# Meeting a Greasy Helix and an Acidic Rim: A Nanobody Against a LAGLIDADG Endonuclease Domain

This site posed a mixed chemical problem. Part of it was a water-shy helical surface rich in tryptophan, leucine and isoleucine, which called for apolar side chains. Beside it lay acidic residues, which called for positive charge. Along one side ran an exposed strand, whose backbone could pair with a binder's own. A nanobody had to satisfy all three at once.

The target was a homing endonuclease LAGLIDADG domain-containing protein from Agaricomycetes, a member of a family known for cutting DNA at specific sites. Everything reported here, structures and outcomes alike, was computed: each verdict was a model's opinion of the interface, not a laboratory measurement.

Target sequence: MNKALKEMLVGVILGDAHIKKTGLNKAFISFEQSIKKLDYLNHLLTITKNEGLSLMNDKLREYTRTDLRNSSISQSGYFRTHSIEQLKPIADLFLDYSGKKVIPLNIAEHLTPRSLAFWIMDDGQHVKNGGLTLCTTPP

Starting nanobody: DVQLVESGGGVVQPGGSLRLSCVASGYTSNILAYGWYRQAPGKEREKVAHIFNGGYIIYADSAKGRFTISRDESKNTVYLQMNSLRPEDTAAYYCRAMDLYRRETYWGQGTLVTVSS

Structure prediction before any mutation:
């Protein structure tokens, strides 16, 4: 797994991306965002495709969810990878034996300025993402 | 369990400067990042700048080159130095604190910045 892809995946898995182990040696990642954030989700799709992950779908899918408890309706965009062996190491980093997301003991080794930028962009709060510029030192 | 109090807003002329302060109190040991956000009337709230433990900084393009985020850890205070202010910078500015998985996020009450044309 190349550095650029790993940096993105670390940021989004700490955020809202869903990663799941499958079988003995495979995992997949799914990405979901509100329909208001489709530009960001397309950005993730483009990176994932360009970095060579095998995708279940090469275009975003849209779907509608109804929360029966409060009758709210939401629309989301979605894409996912195939279940592939390449994702097993990162799934092992972020999932415990039961498949629950945990904070890795060695998380500091995986946090880079680029991963933190994705962590901020992936924020599920209703805020505008706009363009972001990384600066690693105060002026 | 974390409280954030912003100050430093006011009315300034175009081209002017303001420094916003955000004082954090309470249990802050789990906070990974502080950020400034703004919301103009009738618009969505938007990201302005973020500062992380370890000193990494991320700016929105609208803030790049004019605004500087900084932190004084001894005072638990995050600053936003805003220079070369423009009428489009008129907004309520909010401080935010975030933990790693964003399980806990905290917002200040906001401070108003008005740049009169």
């Amino acid at each position: 797994m190349n550095k650029a892809l790993k940096e993105m995946l670390v940021g989004v898995i700490l955020g809202d991306a869903h990663i799941k182990k499958t079988g003995l040696n495979k995992a997949f990642i799914s990405f979901e965002q509100s329909i208001k954030k489709l530009d960001y989700l397309n950005h993730l799709l483009t990176i994932t495709k360009n970095e060579g992950l095998s995708l279940m779908n090469d275009k975003l899918r849209e779907y509608t969810r109804t929360d029966l408890r409060n009758s709210s309706i939401s629309q989301s965009g979605y894409f996912r990878t195939h279940s592939i062996e390449q994702l097993k190491p990162i799934a092992d980093l972020f999932l415990d034996y039961s498949g629950k997301k945990v904070i890795p003991l060695n998380i500091a080794e995986h946090l880079t300025p680029r991963s933190l930028a994705f962590w901020i962009m992936d924020d599920g709060q209703h805020v505008k993402n706009g363009g972001l510029t990384l600066c690693t030192t105060p002026p | 369990d974390v409280q954030l109090v912003e100050s430093g807003g006011g009315v300034v002329q175009p081209g002017g400067s303001l420094r916003l302060s955000c004082v954090a109190s309470g249990y802050t040991s789990n906070i990974l990042a502080y950020g400034w956000y703004r919301q103009a009337p009738g618009k969505e709230r938007e990201k302005v700048a973020h500062i992380f433990n370890g000193g990494y900084i991320i700016y929105a393009d609208s803030a790049k080159g004019r605004f500087t985020i900084s932190r004084d850890e001894s005072k638990n205070t995050v600053y936003l130095q805003m220079n070369s202010l423009r009428p489009e910078d008129t907004a309520a500015y909010y401080c935010r604190a975030m933990d790693l998985y964003r399980r806990e996020t905290y917002w200040g009450q906001g401070t108003l910045v008005t740049v009169s044309s």

Numbering ran sequentially along each chain, not by an antibody scheme. In the starting model, the binder's CDR2 residue Phe52 covered the target's Leu116, Trp119 and Ile120, while Ile57 and Tyr59 paired through their backbones with the target's Cys135 and Thr133. In CDR3, Arg96 and Arg102 faced the target's acidic residues, and Leu100 sat against the target's Leu14 and Ile103. Each variant below was built on the best design so far, called the template.

## D99R and Y101L

Both mutations fell in CDR3, and together they were expected to enhance affinity. Tyr101 had touched the target's Leu14, Val102 and Ile103, and its side chain had hydrogen-bonded to the backbone of Val102. Leu101 kept only the contact with Ile103. Residue 99 made just a glancing contact with Trp119 before and after. One plausible reason was charge: arginine replaced an aspartate near an acidic region. Both mutations entered the template.

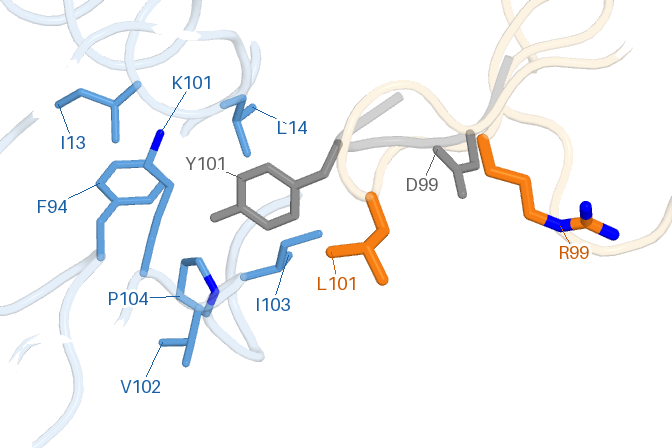
Close-up of Y101L and D99R, with the old side chains in gray, the new ones in orange and target residues, including Leu14, Val102 and Ile103, in blue. Each close-up shows one of several predicted models, with close polar atoms joined by dashes; only those that persist from model to model count as bonds in the text.

## Y56W and L100W

This variant put one tryptophan in CDR2 and another in CDR3, and it was predicted to bind worse. Tyr56 had rested against the target's Pro113, Leu116 and Thr136; Trp56 kept those and added Leu111 and Pro138. Trp100 kept Leu14 and Ile103 and Ile107, gained Leu111, and swapped Leu100's side-chain contact with Trp119 for a hydrogen bond from its own backbone. Elsewhere, binder Glu44 lost its salt bridge with target Lys36. The contacts did not clearly explain the result, since more surface was touched, not less. The template stood.

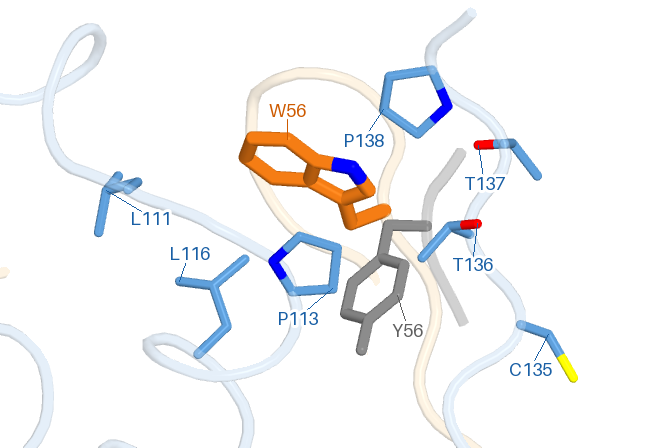
Close-up of Y56W, with target residues including Leu111, Pro113, Leu116, Thr136 and Pro138.

## R99S, L100T and R103K

With these three CDR3 mutations, predicted affinity fell sharply. In the template, Leu100 nestled among the target's Leu14, Ile103, Ile107 and Trp119, while Arg103 formed a salt bridge with Asp16 and its side chain hydrogen-bonded to the backbone of Trp119. The model could not place the variant reliably, so its new contacts were unknown. Threonine, smaller and more polar than leucine, was probably a poor match for those apolar neighbors. The template was kept.

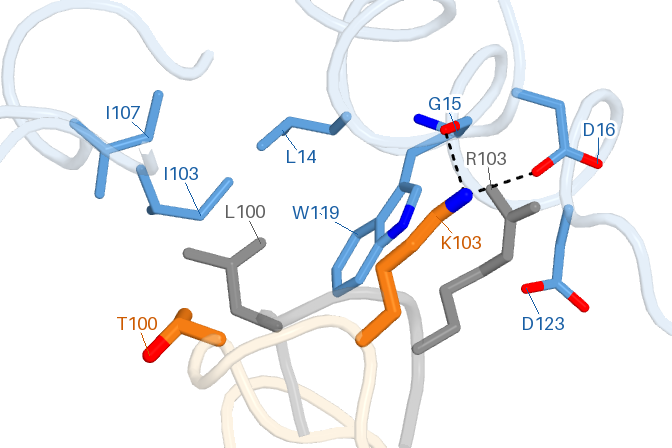
Close-up of R103K and L100T, with target residues including Leu14, Asp16, Ile103, Ile107 and Trp119.

## I58L, R96T and L100F

Here one CDR2 mutation joined two in CDR3, and the variant was expected to bind far worse. Ile58 had lain against the target's Ala117, Leu132 and Leu134, and Arg96 had held a salt bridge with Asp123. No dependable placement emerged for the variant. Threonine carries no charge, so losing the partner of Asp123 may have contributed, though the three mutations could not be separated. None was carried forward.

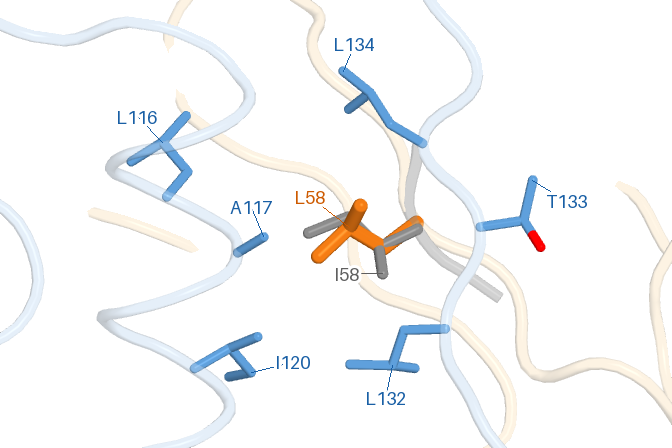
Close-up of I58L, with target residues including Ala117, Leu132 and Leu134.

## Y56N and R103V

Pairing a CDR2 mutation with one in CDR3, this variant was predicted to lose affinity. Asn56 kept only Leu116 of the three residues Tyr56 had touched. Val103 had no steady contact at all, where Arg103 had engaged Asp16, Gly15, Trp119 and Asp123. Leu100 also drifted off Ile107. The lost positive charge opposite Asp16 was a likely part of the cost. The template did not change.

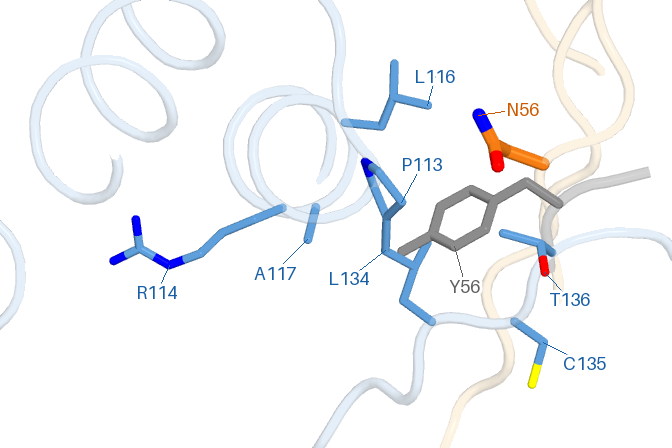
Close-up of Y56N, with target residues including Pro113, Leu116 and Thr136.

## L32F, F52Y and L101D

One mutation in each CDR made up this variant, which was expected to reduce affinity. Phe32 extended Leu32's contact with Trp119 to Leu111 and Leu116. Tyr52 stayed on Leu116 and Trp119 and gained a side-chain hydrogen bond to the backbone of Leu116, but left Ile120. Asp101 remained beside Ile103, and a charged group against an apolar one may have been the weak point. The earlier design stayed in place.

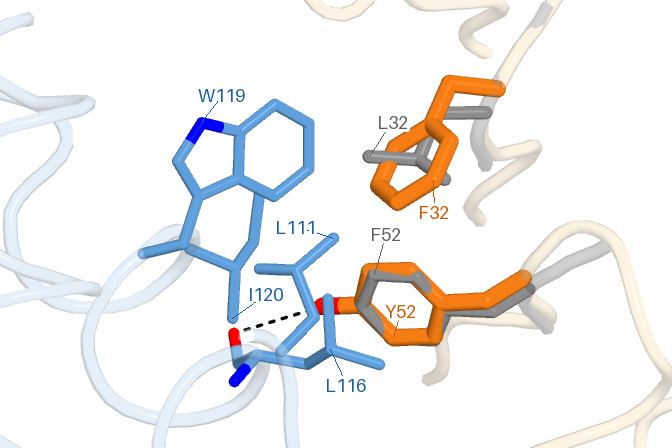
Close-up of F52Y and L32F, with target residues Leu111, Leu116, Trp119 and Ile120.

## A33P, F52G and Y56F

The model foresaw a large loss of affinity for this set, one mutation in CDR1 and two in CDR2. Ala33 had only grazed Trp119, but Phe52 had covered Leu116, Trp119 and Ile120, and Tyr56 had touched Pro113, Leu116 and Thr136. The variant's position on the target could not be trusted. Glycine has no side chain to replace the phenylalanine ring, which may have bared that apolar patch. The template was retained.

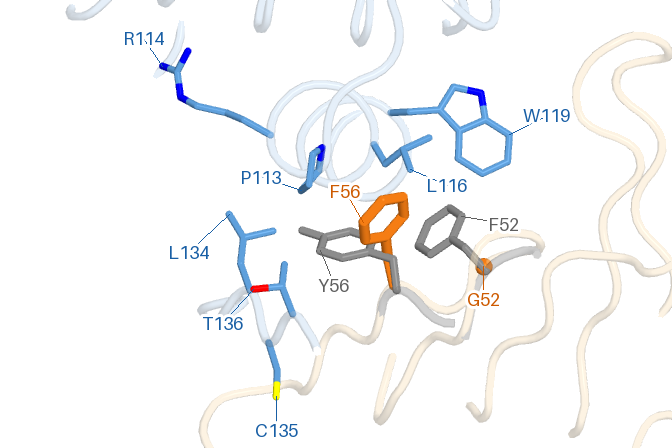
Close-up of Y56F and F52G, with the variant laid onto the earlier design's pose and target residues including Pro113, Leu116, Trp119 and Thr136.

## R99L, L100I and R103I

These three CDR3 mutations replaced two arginines with greasy side chains and leucine with its isomer, and the variant was predicted to bind much worse. Before, Leu100 had filled the space among Leu14, Ile103, Ile107 and Trp119, and Arg103 had paired with Asp16. Afterward, no interface could be read with confidence. Isoleucine could not replace Arg103's charge near Asp16, a probable factor. All three mutations were dropped.

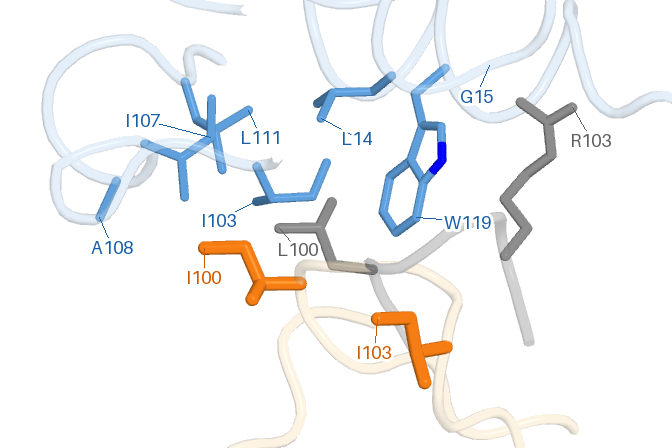
Close-up of L100I and R103I, with target residues including Leu14, Ile103, Ile107 and Trp119.

## I57S, R99V and L101P

Affinity was expected to drop with this variant, which changed CDR2 once and CDR3 twice. Ile57 had paired backbone to backbone with Cys135; Ser57 only brushed Cys135 and Thr137. Val99 had no steady contact, Pro101 hardly met Ile103, and Leu100 came away from Leu14 and Ile107. Binder Lys47 did gain a side-chain hydrogen bond to the backbone of Ile120. Losing the pairing with the strand was one likely cost. The template held.

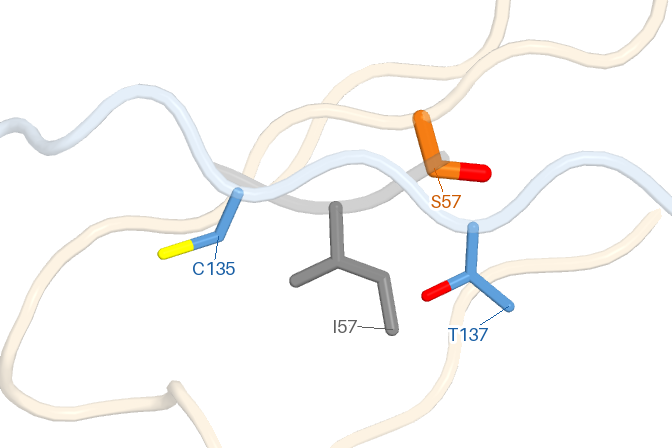
Close-up of I57S, with target residues Cys135 and Thr137.

## R96S, R99I and L100F

Another trio in CDR3, this variant was predicted to bind far worse. Arg96 had balanced the charge of Asp123, Arg99 had made its marginal contact with Trp119, and Leu100 had sat in its apolar surroundings. The new arrangement was too uncertain to interpret. Serine, being uncharged, could not maintain the salt bridge with Asp123, which may have mattered. Nothing was carried over.

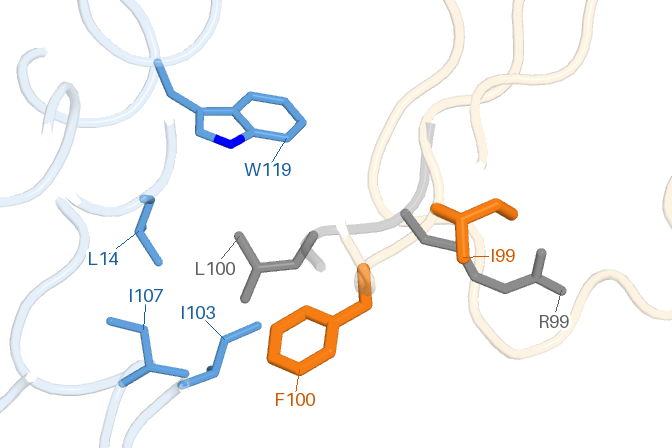
Close-up of L100F and R99I, with the variant laid onto the earlier design's pose and target residues Leu14, Ile103, Ile107 and Trp119.

## Y56A, Y59R and L100I

With two mutations in CDR2 and one in CDR3, this variant was expected to enhance affinity. Ala56 gave up most of Tyr56's contact, only skimming Leu116 and Cys135. Arg59 kept the backbone pairing with Thr133 but left Cys135. Ile100 stayed on Leu14 and Ile103, and its backbone hydrogen-bonded to Trp119. Elsewhere, binder Arg102 paired through its backbone with Leu14, and Glu46 met Lys128. The contacts changed in both directions and singled out no cause. All three mutations joined the template.

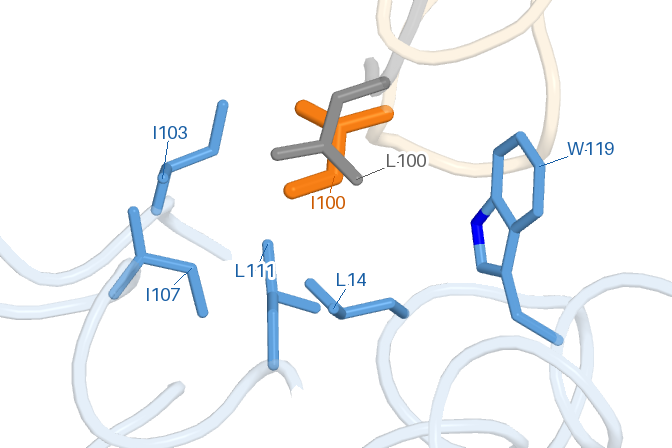
Close-up of L100I, with target residues including Leu14, Ile103, Ile107 and Trp119.

## I57T, I58L and R96K

Two neighboring CDR2 mutations and one in CDR3 gave a variant predicted to bind better. Thr57 preserved the backbone pairing with Cys135, and Lys96 preserved the salt bridge with Asp123. Leu58 kept Ala117, Leu132 and Leu134 and added Ile120 and Thr133. Binder Glu44 regained its salt bridge with Lys36, though Phe52 lost Trp119 and Lys47 came near the like-charged Lys37. The wider apolar contact of Leu58 was a reasonable, unproven explanation. These mutations became part of the template.

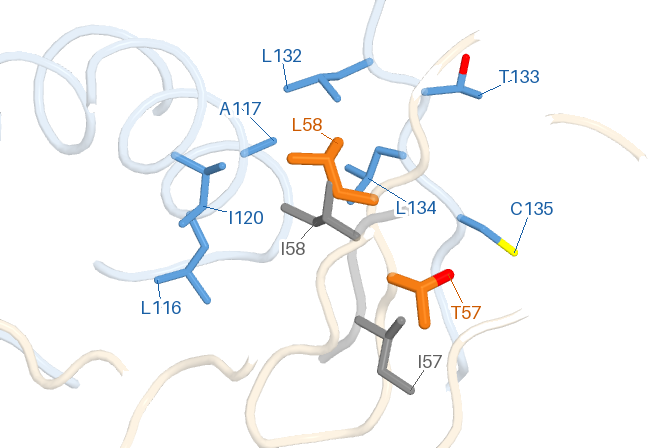
Close-up of I58L and I57T, with target residues including Ala117, Ile120, Leu132, Thr133, Leu134 and Cys135.

## L58I and R99D

This variant returned two positions to their starting residues, one in CDR2 and one in CDR3, and a large loss of affinity was expected. Yet the modelled contacts hardly moved: Ile58 gave up only Thr133, Asp99 still just grazed Trp119, and Lys47 left Asn129. Asp61 even regained a hydrogen bond to Thr133. Negative charge at 99, near the target's acidic residues, may have hurt, but the contacts did not account for so large a drop. The template kept Leu58 and Arg99.

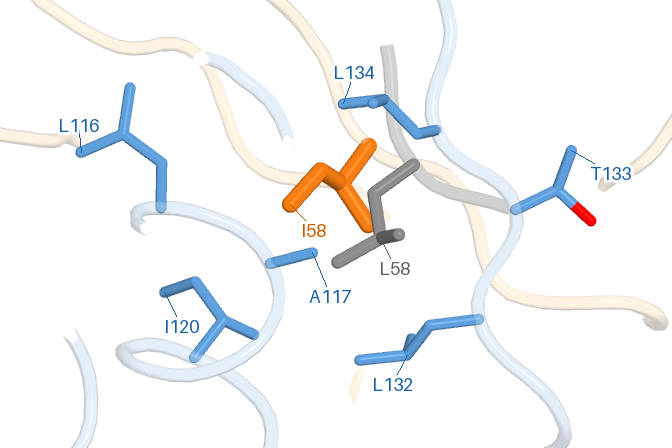
Close-up of L58I, with target residues including Ala117, Ile120, Leu132, Thr133 and Leu134.

## N30G and T105R

One mutation lay in CDR1 and one in CDR3, and the pair was predicted to improve binding. Residue 30 had no steady contact with the target in either form. Thr105 had none either, but Arg105 formed a salt bridge with Asp123. Binder Arg102 moved away from Asp122 and Asp123, and its side chain took up a hydrogen bond to the backbone of Gly15. The new opposite-charge pair was the most visible likely reason. Both mutations were adopted.

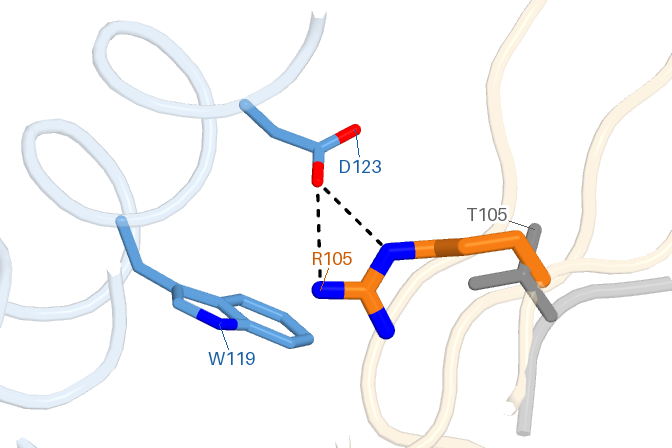
Close-up of T105R, with target residues Trp119 and Asp123.

## F52N, K96R and I100L

Much weaker binding was predicted for this variant, with one mutation in CDR2 and two in CDR3. Phe52 had covered Leu116 and Ile120, Lys96 had paired with Asp123, and Ile100 had sat among Leu14, Ile103 and Ile107. The variant settled into no reliable arrangement. Arginine and leucine had both served at 96 and 100 in earlier templates, so polar asparagine in place of the phenylalanine ring was the more suspect change. The template remained.

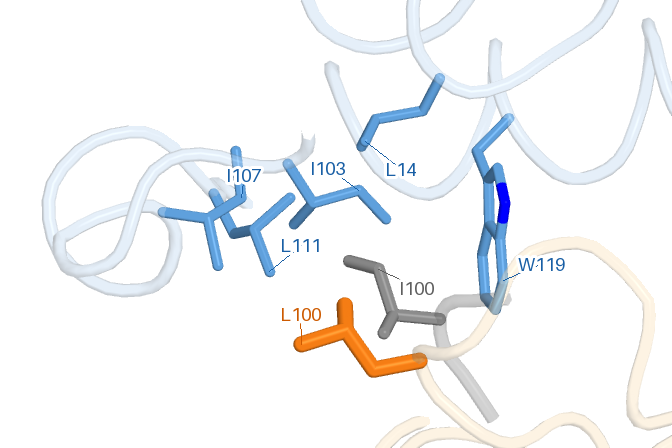
Close-up of I100L, with the variant laid onto the earlier design's pose and target residues including Leu14, Ile103 and Ile107.

## F52L, L58F and R99L

Two CDR2 mutations and one in CDR3 were together expected to reduce affinity greatly. They altered Phe52 over Leu116 and Ile120, Leu58 against Ala117, Ile120, Leu132, Thr133 and Leu134, and Arg99 at the edge of Trp119. The model offered no trustworthy interface. All the newcomers were apolar, so greasiness alone was not enough; phenylalanine may have been too bulky for the space leucine occupied at 58. None of the three was kept.

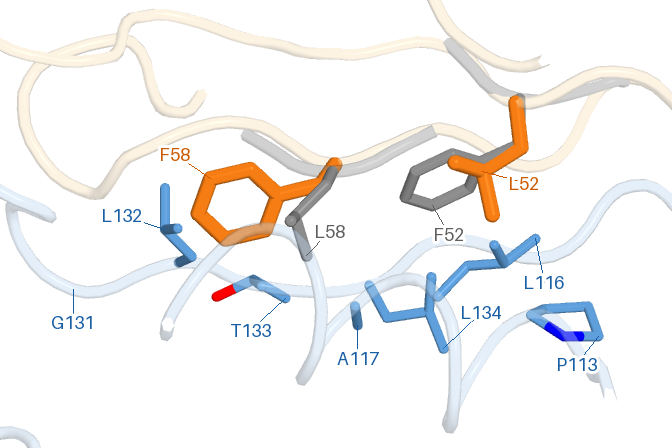
Close-up of L58F and F52L, with the variant laid onto the earlier design's pose and target residues including Leu116, Ala117, Leu132, Thr133 and Leu134.

## L32Y and L58Y

Tyrosine replaced leucine once in CDR1 and once in CDR2, and the variant was predicted to bind far worse. Leu32 had touched Trp119, while Leu58 had held its broad contact with the helix and strand. Where the new side chains went could not be settled. Tyrosine's larger, more polar side chain probably suited the apolar surroundings of position 58 poorly. The template was left alone.

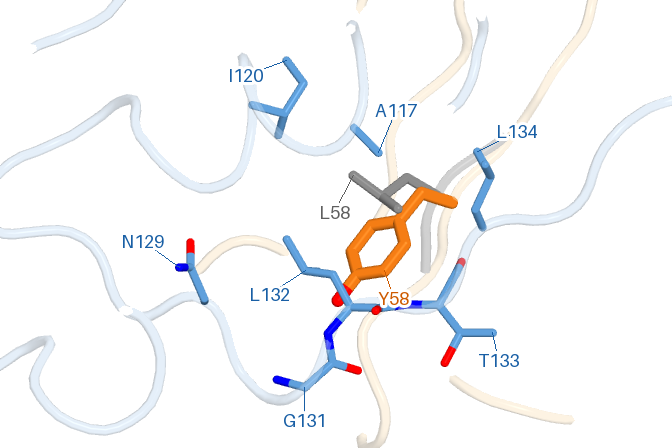
Close-up of L58Y, with the variant laid onto the earlier design's pose and target residues including Ala117, Ile120, Leu132, Thr133 and Leu134.

## G55L, I100R and R102M

This variant, one mutation in CDR2 and two in CDR3, was expected to suffer a large loss of affinity. Gly55 had made no steady contact. Ile100 had sat among Leu14, Ile103 and Ile107, and Arg102 had joined Asp16 in a salt bridge, despite lying near the like-charged Lys101. The model found no convincing placement. A positive charge among the apolar neighbors of 100 was a likely problem. The template was unchanged.

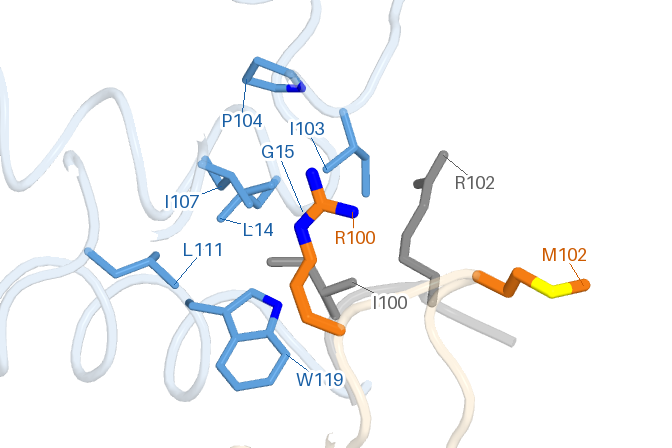
Close-up of I100R and R102M, with the variant laid onto the earlier design's pose and target residues including Leu14, Gly15, Ile103 and Ile107.

## The design that came out on top

The best design overall was the variant that introduced N30G and T105R, carrying all the mutations adopted before it. It was predicted to bind far better than the starting nanobody, and its modelled interface was confident. Whether it truly binds remained untested.

Final sequence: DVQLVESGGGVVQPGGSLRLSCVASGYTSGILAYGWYRQAPGKEREKVAHIFNGGATLRADSAKGRFTISRDESKNTVYLQMNSLRPEDTAAYYCKAMRILRRERYWGQGTLVTVSS

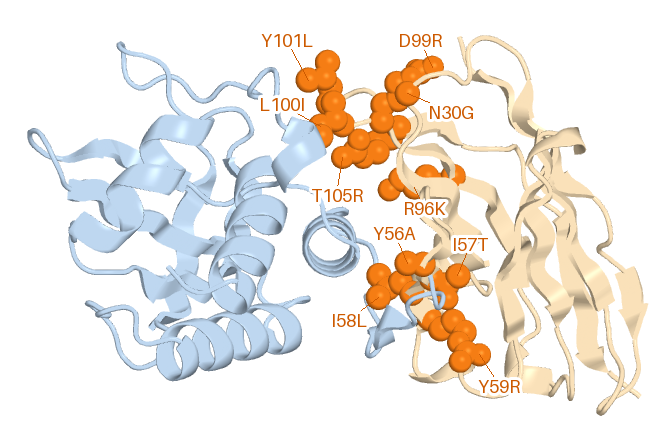
The whole final complex, with the target in pale blue, the binder in pale orange and the side chains that differ from the start as orange spheres.

## What this target wanted from a binder

Every variant combined mutations, so these lessons were tendencies in the predictions, not proof about single residues.

On the apolar surface, the predictions favored phenylalanine at 52, over Leu116 and Ile120; variants with tyrosine, glycine, asparagine or leucine there all fared worse. At 58 they favored leucine, against Ala117, Ile120 and the strand, over bulkier phenylalanine or tyrosine. At 100, near Leu14, Ile103 and Ile107, a mid-sized aliphatic residue looked best: isoleucine and leucine both appeared in successful templates, while variants with tryptophan, phenylalanine, threonine or arginine failed to improve. Leucine also held position 32, beside Trp119, and position 101, beside Ile103.

Along the acidic rim, positive charge was favored. Lysine at 96 and arginine at 105 both faced Asp123, and arginine at 102 faced Asp16. Variants that neutralized 96, 102 or 103 did worse, always in company with other mutations. Arginine at 99 was also favored, though its slight contact left the reason open.

On the strand, the predictions favored keeping the backbone pairing of residues 57 and 59 with Cys135 and Thr133. Threonine at 57 kept it; serine, in its variant, did not.

Size was no virtue in itself. At 56, alanine sat in the best design, while the variant with tryptophan touched more and was still predicted to bind worse. The things to avoid were polar or charged groups in the apolar patches, uncharged residues opposite the aspartates, and the assumption that more contact meant better binding.